The surface this binder covers is a mix of helix, strand and loop, with aromatic and other oily side chains lying among polar and charged ones. It belongs to a HybE family chaperone for [NiFe] hydrogenase assembly, from Methylococcales.

Target sequence: MMWLDNKQIKYTLEATFNEILDKRMRDLPVVNASLSVQAVGFNRFGEDWLGVLITPWFMNLMLLPRPNSHWRTQQPGTKIEKHFPYGAFEFTLGNEPQLGTYALCSLFSPMFQFENQAAALAAAQSALQGLLAEAAPRNVSRRDLLRGAIGKGNR

The starting design is a helical minibinder of 80 residues: MVERLKELLEEIKEIFKKESPQGEKALEETLKEVEEEEKEGKMNKEAILRFILLVLNYFIHTGLPNAEEVFEKFKEFLKQ

However plausible they look, the structures and binding effects here are all computed, not measured. Each step applies script-chosen edits to the current lead, the best design so far. Edits always refer to the binder, which starts out meeting the target mainly through its third and fourth helices.

Q: What does L49K/K79A do to the starting design?

A: It is expected to help, and the variant becomes the current lead. In helix 3, lysine 49 rests against target V30 just as the leucine did. Position 79, in helix 4, has no lasting contact before or after, so the contacts leave the gain unexplained.

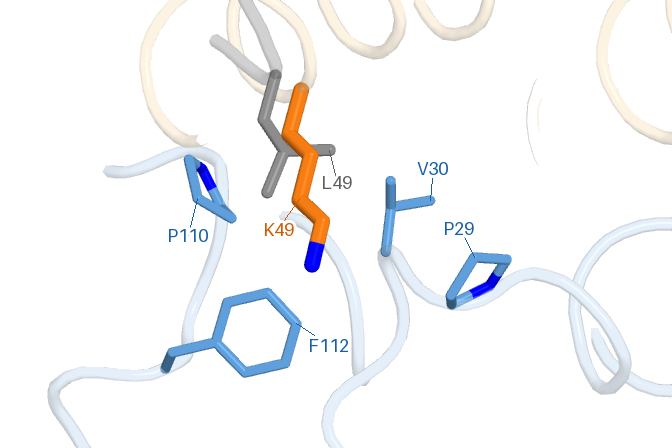
L49K beside target P29, V30, P110 and F112, with the old side chain gray, the new one orange and target residues blue. The close-ups each come from a single predicted structure, whose polar contacts are dashed; a bond that most other predictions lack is treated as absent in the text.

Q: How does K49R/E68Q/F71Y compare with that lead?

A: The predicted effect is negative. Arginine 49 leaves target V30 and only grazes P29. In helix 4, neutral glutamine 68 gives up the salt bridge to target R24, while tyrosine 71 stays on target R24 but loses M25. Any of these losses could contribute.

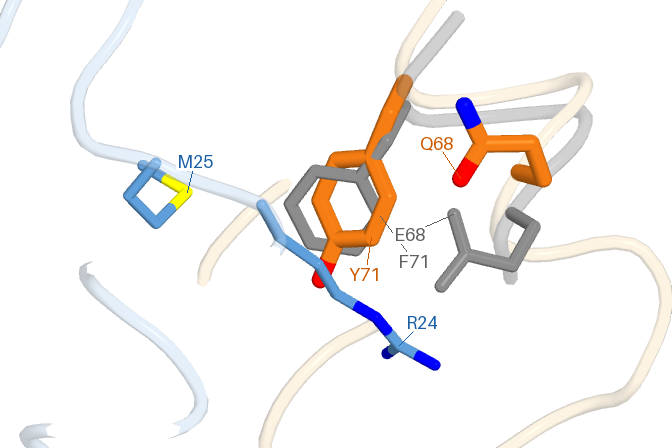
F71Y and E68Q with target R24 and M25.

Q: What about N57D/I60F, both in helix 3?

A: This pair is expected to hurt badly. In the lead, binder N57 hydrogen-bonds to target W57 and S109, and binder I60 nestles against target I20, M25 and W57. The variant cannot be placed reliably on the target, perhaps because a new charge and a bulky ring fit this patch poorly.

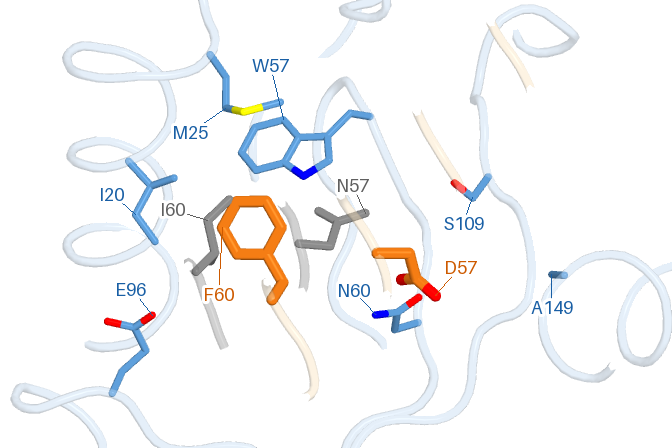
I60F and N57D among target residues including I20, M25, W57 and S109.

Q: Where does Q22I/L53P/T62E take the design?

A: The predicted effect is strongly negative, and no dependable complex emerges. In the lead, binder Q22 in helix 2 touches target G77, binder T62 skims the same area, and binder L53 sits against target V30, W57 and P110. Proline tends to break helices, making it a plausible culprit in the middle of helix 3.

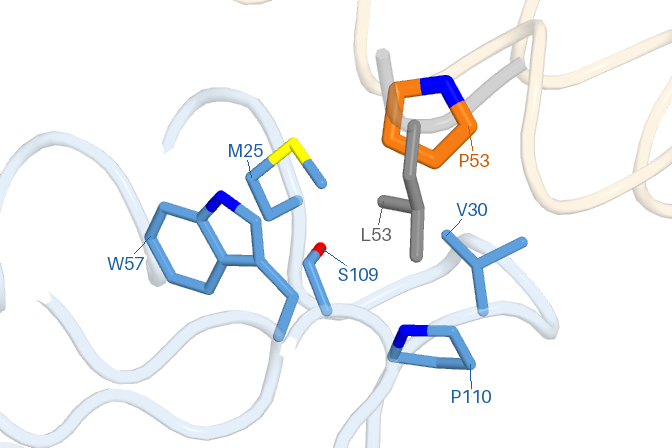
L53P laid onto the earlier design's pose, near target V30, W57 and P110.

Q: And F71E/K75H, in helix 4?

A: These edits are expected to hurt. Glutamate 71 forms a salt bridge with target R24, replacing the ring's packing on R24 and M25. Histidine 75 keeps target L28 but loses the lysine's salt bridge to D27. Elsewhere, binder L56 gains target M25 and binder K49 loses target V30. The new contacts apparently do not repay the losses.

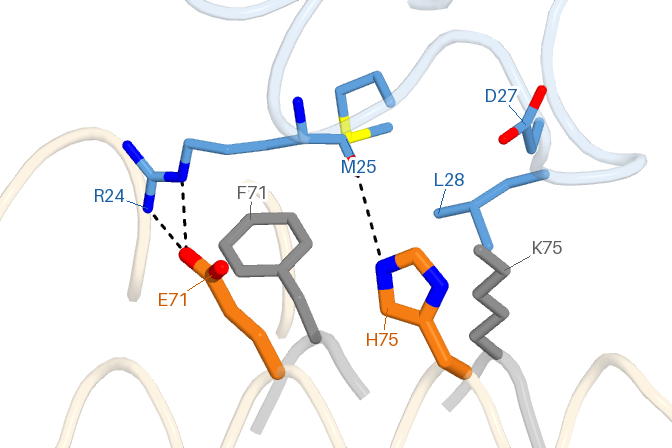
K75H and F71E alongside target R24, M25, D27 and L28.

Q: What comes of K49Y/N57M?

A: Its predicted effect is negative. Tyrosine 49 reaches target F112 as well as V30, and methionine 57 trades the asparagine's hydrogen bonds for packing on target M25, W57 and F58. Meanwhile, binder I60 loses target M25 and binder H61 loses target F58, which suggests that the methionine displaces its neighbors.

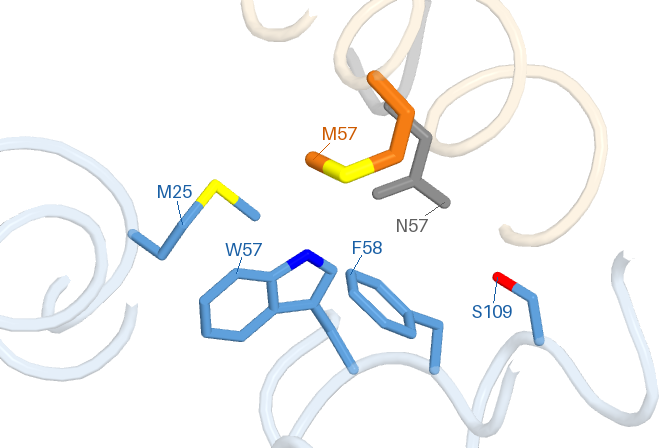
N57M with target M25, W57, F58 and S109.

Q: How does helix 3 take R50S/L53I/N57W?

A: This step is expected to hurt a great deal, leaving the binder's placement uncertain. Binder R50 only brushes target S109 in the lead, so the other edits seem likelier causes. Isoleucine reshapes the side chain facing target V30, W57 and P110, and tryptophan puts a large ring where a small amide makes hydrogen bonds.

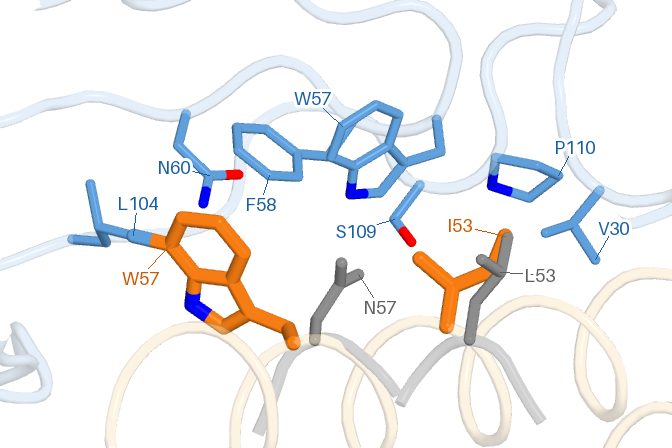
L53I and N57W near target V30, W57, F58, S109 and P110.

Q: What happens with Q22M/L53S/G63K?

A: The predicted effect is sharply negative. Methionine 22 stays on target G77. Serine 53 swaps leucine's packing for hydrogen bonds to target S109 and the backbone of W57. Lysine 63, in a loop, lies along target N95 and pairs with E96, but approaches the like charge of R24. Lost hydrophobic packing and repulsion may outweigh the added polar contacts.

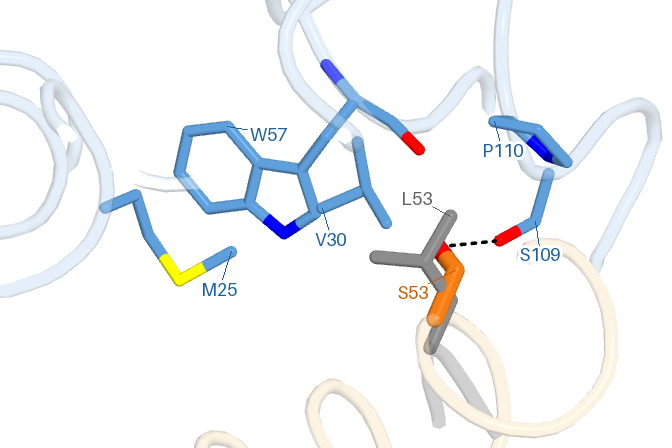
L53S amid target M25, V30, W57, S109 and P110.

Q: What is the result of L53I/I60W/H61N?

A: It is expected to hurt severely, with no trustworthy bound arrangement. In the lead, binder H61 packs against target F17, F58, Y102 and L104, hydrogen-bonds to Y102, and bonds backbone to backbone with target N95. Asparagine probably cannot fill that space, although the edits at 53 and 60 could also disturb the fit around target W57.

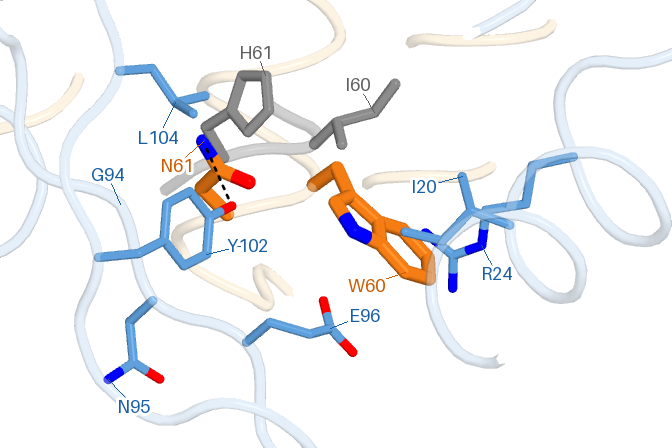
H61N and I60W with target residues including I20, N95, Y102 and L104.

Q: How does Q22N/N57W/T62W fare?

A: The predicted effect is heavily negative, and the binder finds no convincing position. The edits shorten the side chain facing target G77 and add large rings to helix 3. Both steps containing N57W end this way, hinting at too little room there, though neither isolates it.

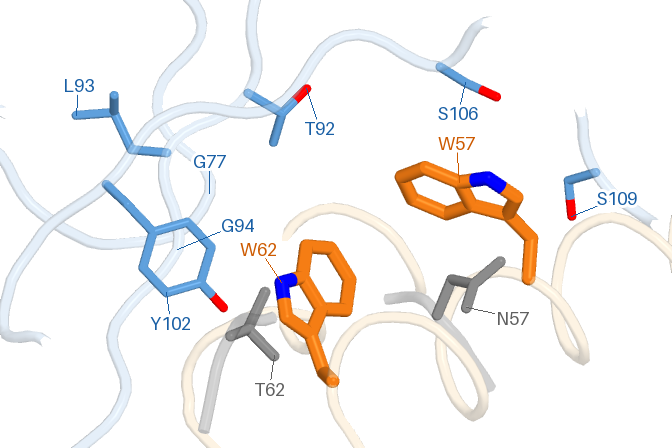
N57W and T62W near target G77, L93, G94, Y102 and S109.

Q: What do the arginines of L53R/A67R bring?

A: They are expected to hurt greatly, and the modelled complex is unreliable. Binder A67, in helix 4, lies at the fringe of target R24, where another positive charge could be repelled. Arginine 53 would bring a charge onto the oily patch of target V30, W57 and P110.

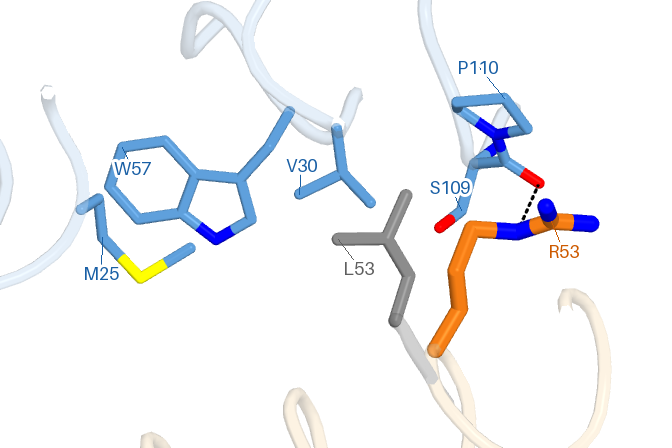
L53R with target M25, V30, W57, S109 and P110.

Q: And K49H/L56R/E68A?

A: The predicted effect is very negative, with no clear docking position. Alanine 68 cannot keep the salt bridge to target R24, and histidine 49 alters the side chain on target V30. Binder L56 only lightly meets target M25 and L28, but that nonpolar setting may still be unsuitable for arginine.

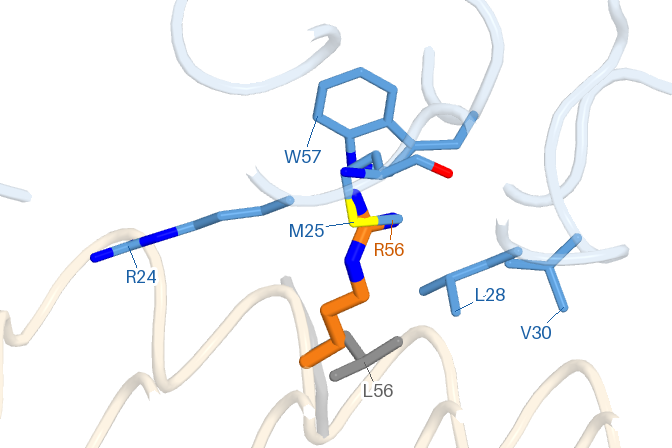
L56R overlaid on the earlier design's pose, beside target R24, M25, L28 and W57.

Q: What follows from Q22L/I60N?

A: The pair is expected to hurt. Leucine 22 keeps target G77 and adds Q75. Asparagine 60 hydrogen-bonds to target R24 but abandons the packing on I20, M25 and W57, which looks like the costlier change.

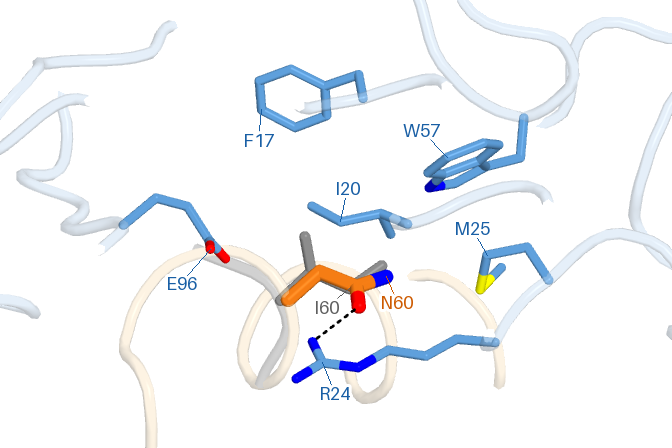
I60N among target F17, I20, R24, M25 and W57.

Q: How about Q22K/I60L/L78F?

A: The predicted effect is roughly neutral, so the current lead stays. Lysine 22 holds target G77 and adds a hydrogen bond to T78. Leucine 60 retains target I20 and W57 but loses M25. In helix 4, the new phenylalanine covers target P29 and V30, where leucine covered L28 and P29. Small gains and losses may cancel.

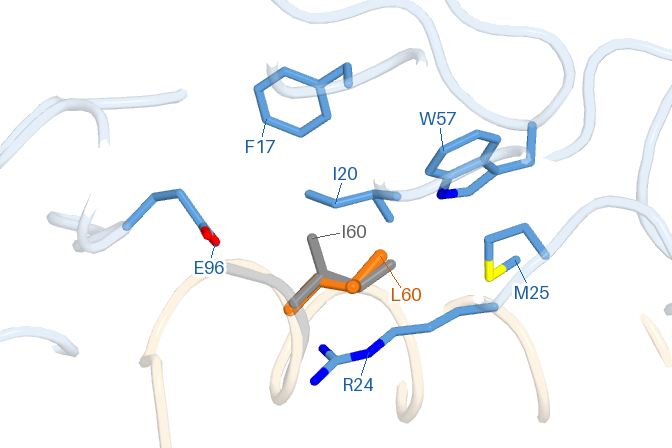
I60L with target F17, I20, M25 and W57.

Q: What if I60L comes as part of K49R/I60L/L78E?

A: This combination is expected to hurt substantially. Leucine 60 makes the same contacts as in the previous step, which points toward its companions. Arginine 49 has only glancing contact with target V30, P110 and F112, while glutamate 78 loses target L28 and sets a charge against nonpolar P29.

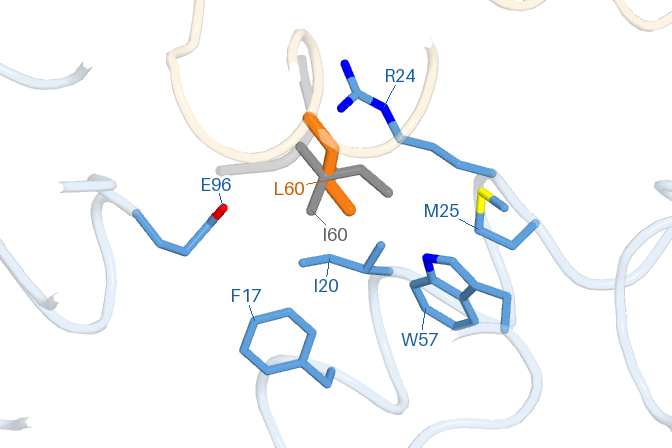
I60L in this variant, near target I20, R24, M25 and W57.

Q: What does F51L/E68D/L78F change?

A: The predicted effect is positive, and all three edits enter the current lead. Position 51 has no stable target contact either way. Aspartate 68 preserves the salt bridge to target R24, phenylalanine 78 lies over target P29 and V30, and binder L56 settles onto target M25. The ring plausibly suits that loop, but L78F also appears in the neutral step and cannot take sole credit.

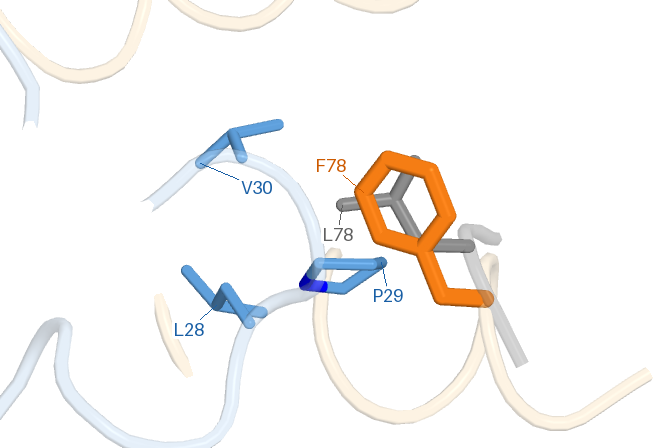
L78F beside target L28, P29 and V30.

Q: How does the new lead respond to A67L/D68Q/F78L?

A: The step is expected to hurt. Neither leucine 67 nor glutamine 68 holds on to the target, so the salt bridge to target R24 disappears. Leucine 78 keeps target P29 but lets go of V30. This fits a preference for an acid at 68 and a ring at 78, without separating them.

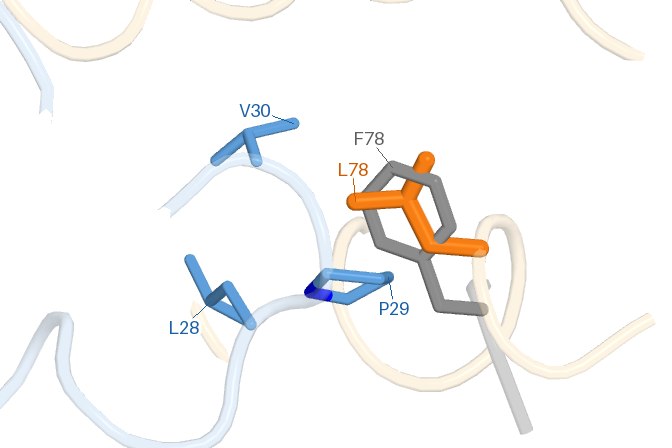
F78L with target L28, P29 and V30.

Q: What is the outcome of L53H/F74M/F78D?

A: The predicted effect is deeply negative, and the binder's position becomes doubtful. Binder F74 hardly reaches target L28 in the lead. The likelier trouble is that binder L53 and F78, both hydrophobic partners of target V30, turn polar or charged together.

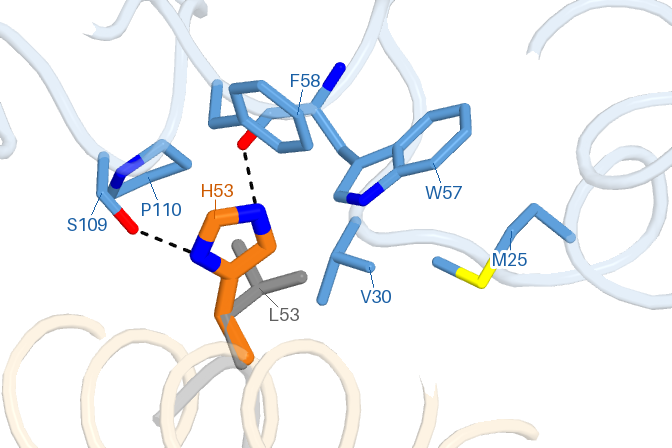
L53H near target V30, W57, F58 and P110.

Q: What does G23A/I52S/G63N do?

A: It is expected to help, and the edits are kept. Positions 23 in helix 2 and 52 in helix 3 make no persistent target contact before or after. Asparagine 63 leans on target P97, whereas glycine merely skirted N95. Binder K49 also gains target P29, and binder L56 gains target L28. The binder may be seated a little differently, though no single edit can be credited.

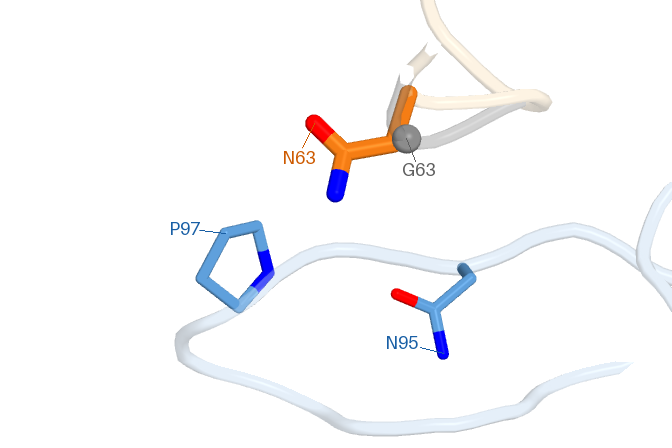
G63N beside target N95 and P97.

That variant is the best overall, predicted to bind far better than the start. It carries G23A/L49K/F51L/I52S/G63N/E68D/L78F/K79A.

Final sequence: MVERLKELLEEIKEIFKKESPQAEKALEETLKEVEEEEKEGKMNKEAIKRLSLLVLNYFIHTNLPNADEVFEKFKEFFAQ

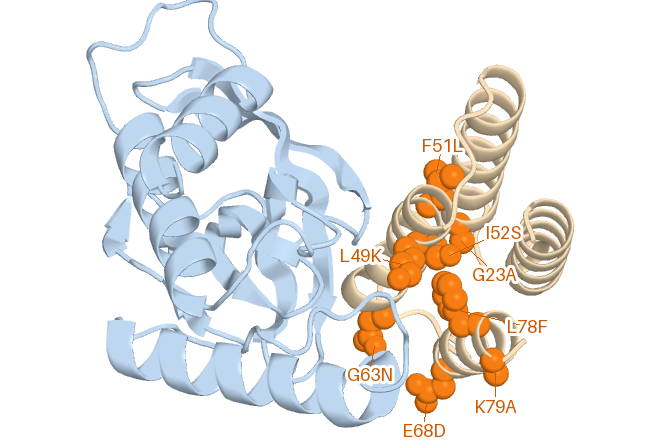
The whole final complex, with the target pale blue, the binder pale orange and side chains that differ from the start as orange spheres.

The predictions favor keeping the core of binder helix 3: leucine at 53 for target V30, W57 and P110, asparagine at 57 for hydrogen bonds to target W57 and S109, and an aliphatic side chain at 60 for target I20, M25 and W57. Histidine at 61 fits among target F17, F58, Y102 and L104, and leucine at 56 covers target M25 and L28.

Around that core, they favor an acid at 68 for target R24, phenylalanine at 71 for target R24 and M25, and lysine at 75 for target L28. Lysine at 49 and phenylalanine at 78 share target P29 and V30, while asparagine at 63 meets target P97.

Because every step combines edits, these preferences are inferences. The designs predicted to do best avoid proline or polar side chains at 53, large rings at 57 and 60, charges at 56 and 78, and loss of the acid at 68. On this surface, trading hydrophobic packing for a new hydrogen bond or salt bridge is generally expected to hurt.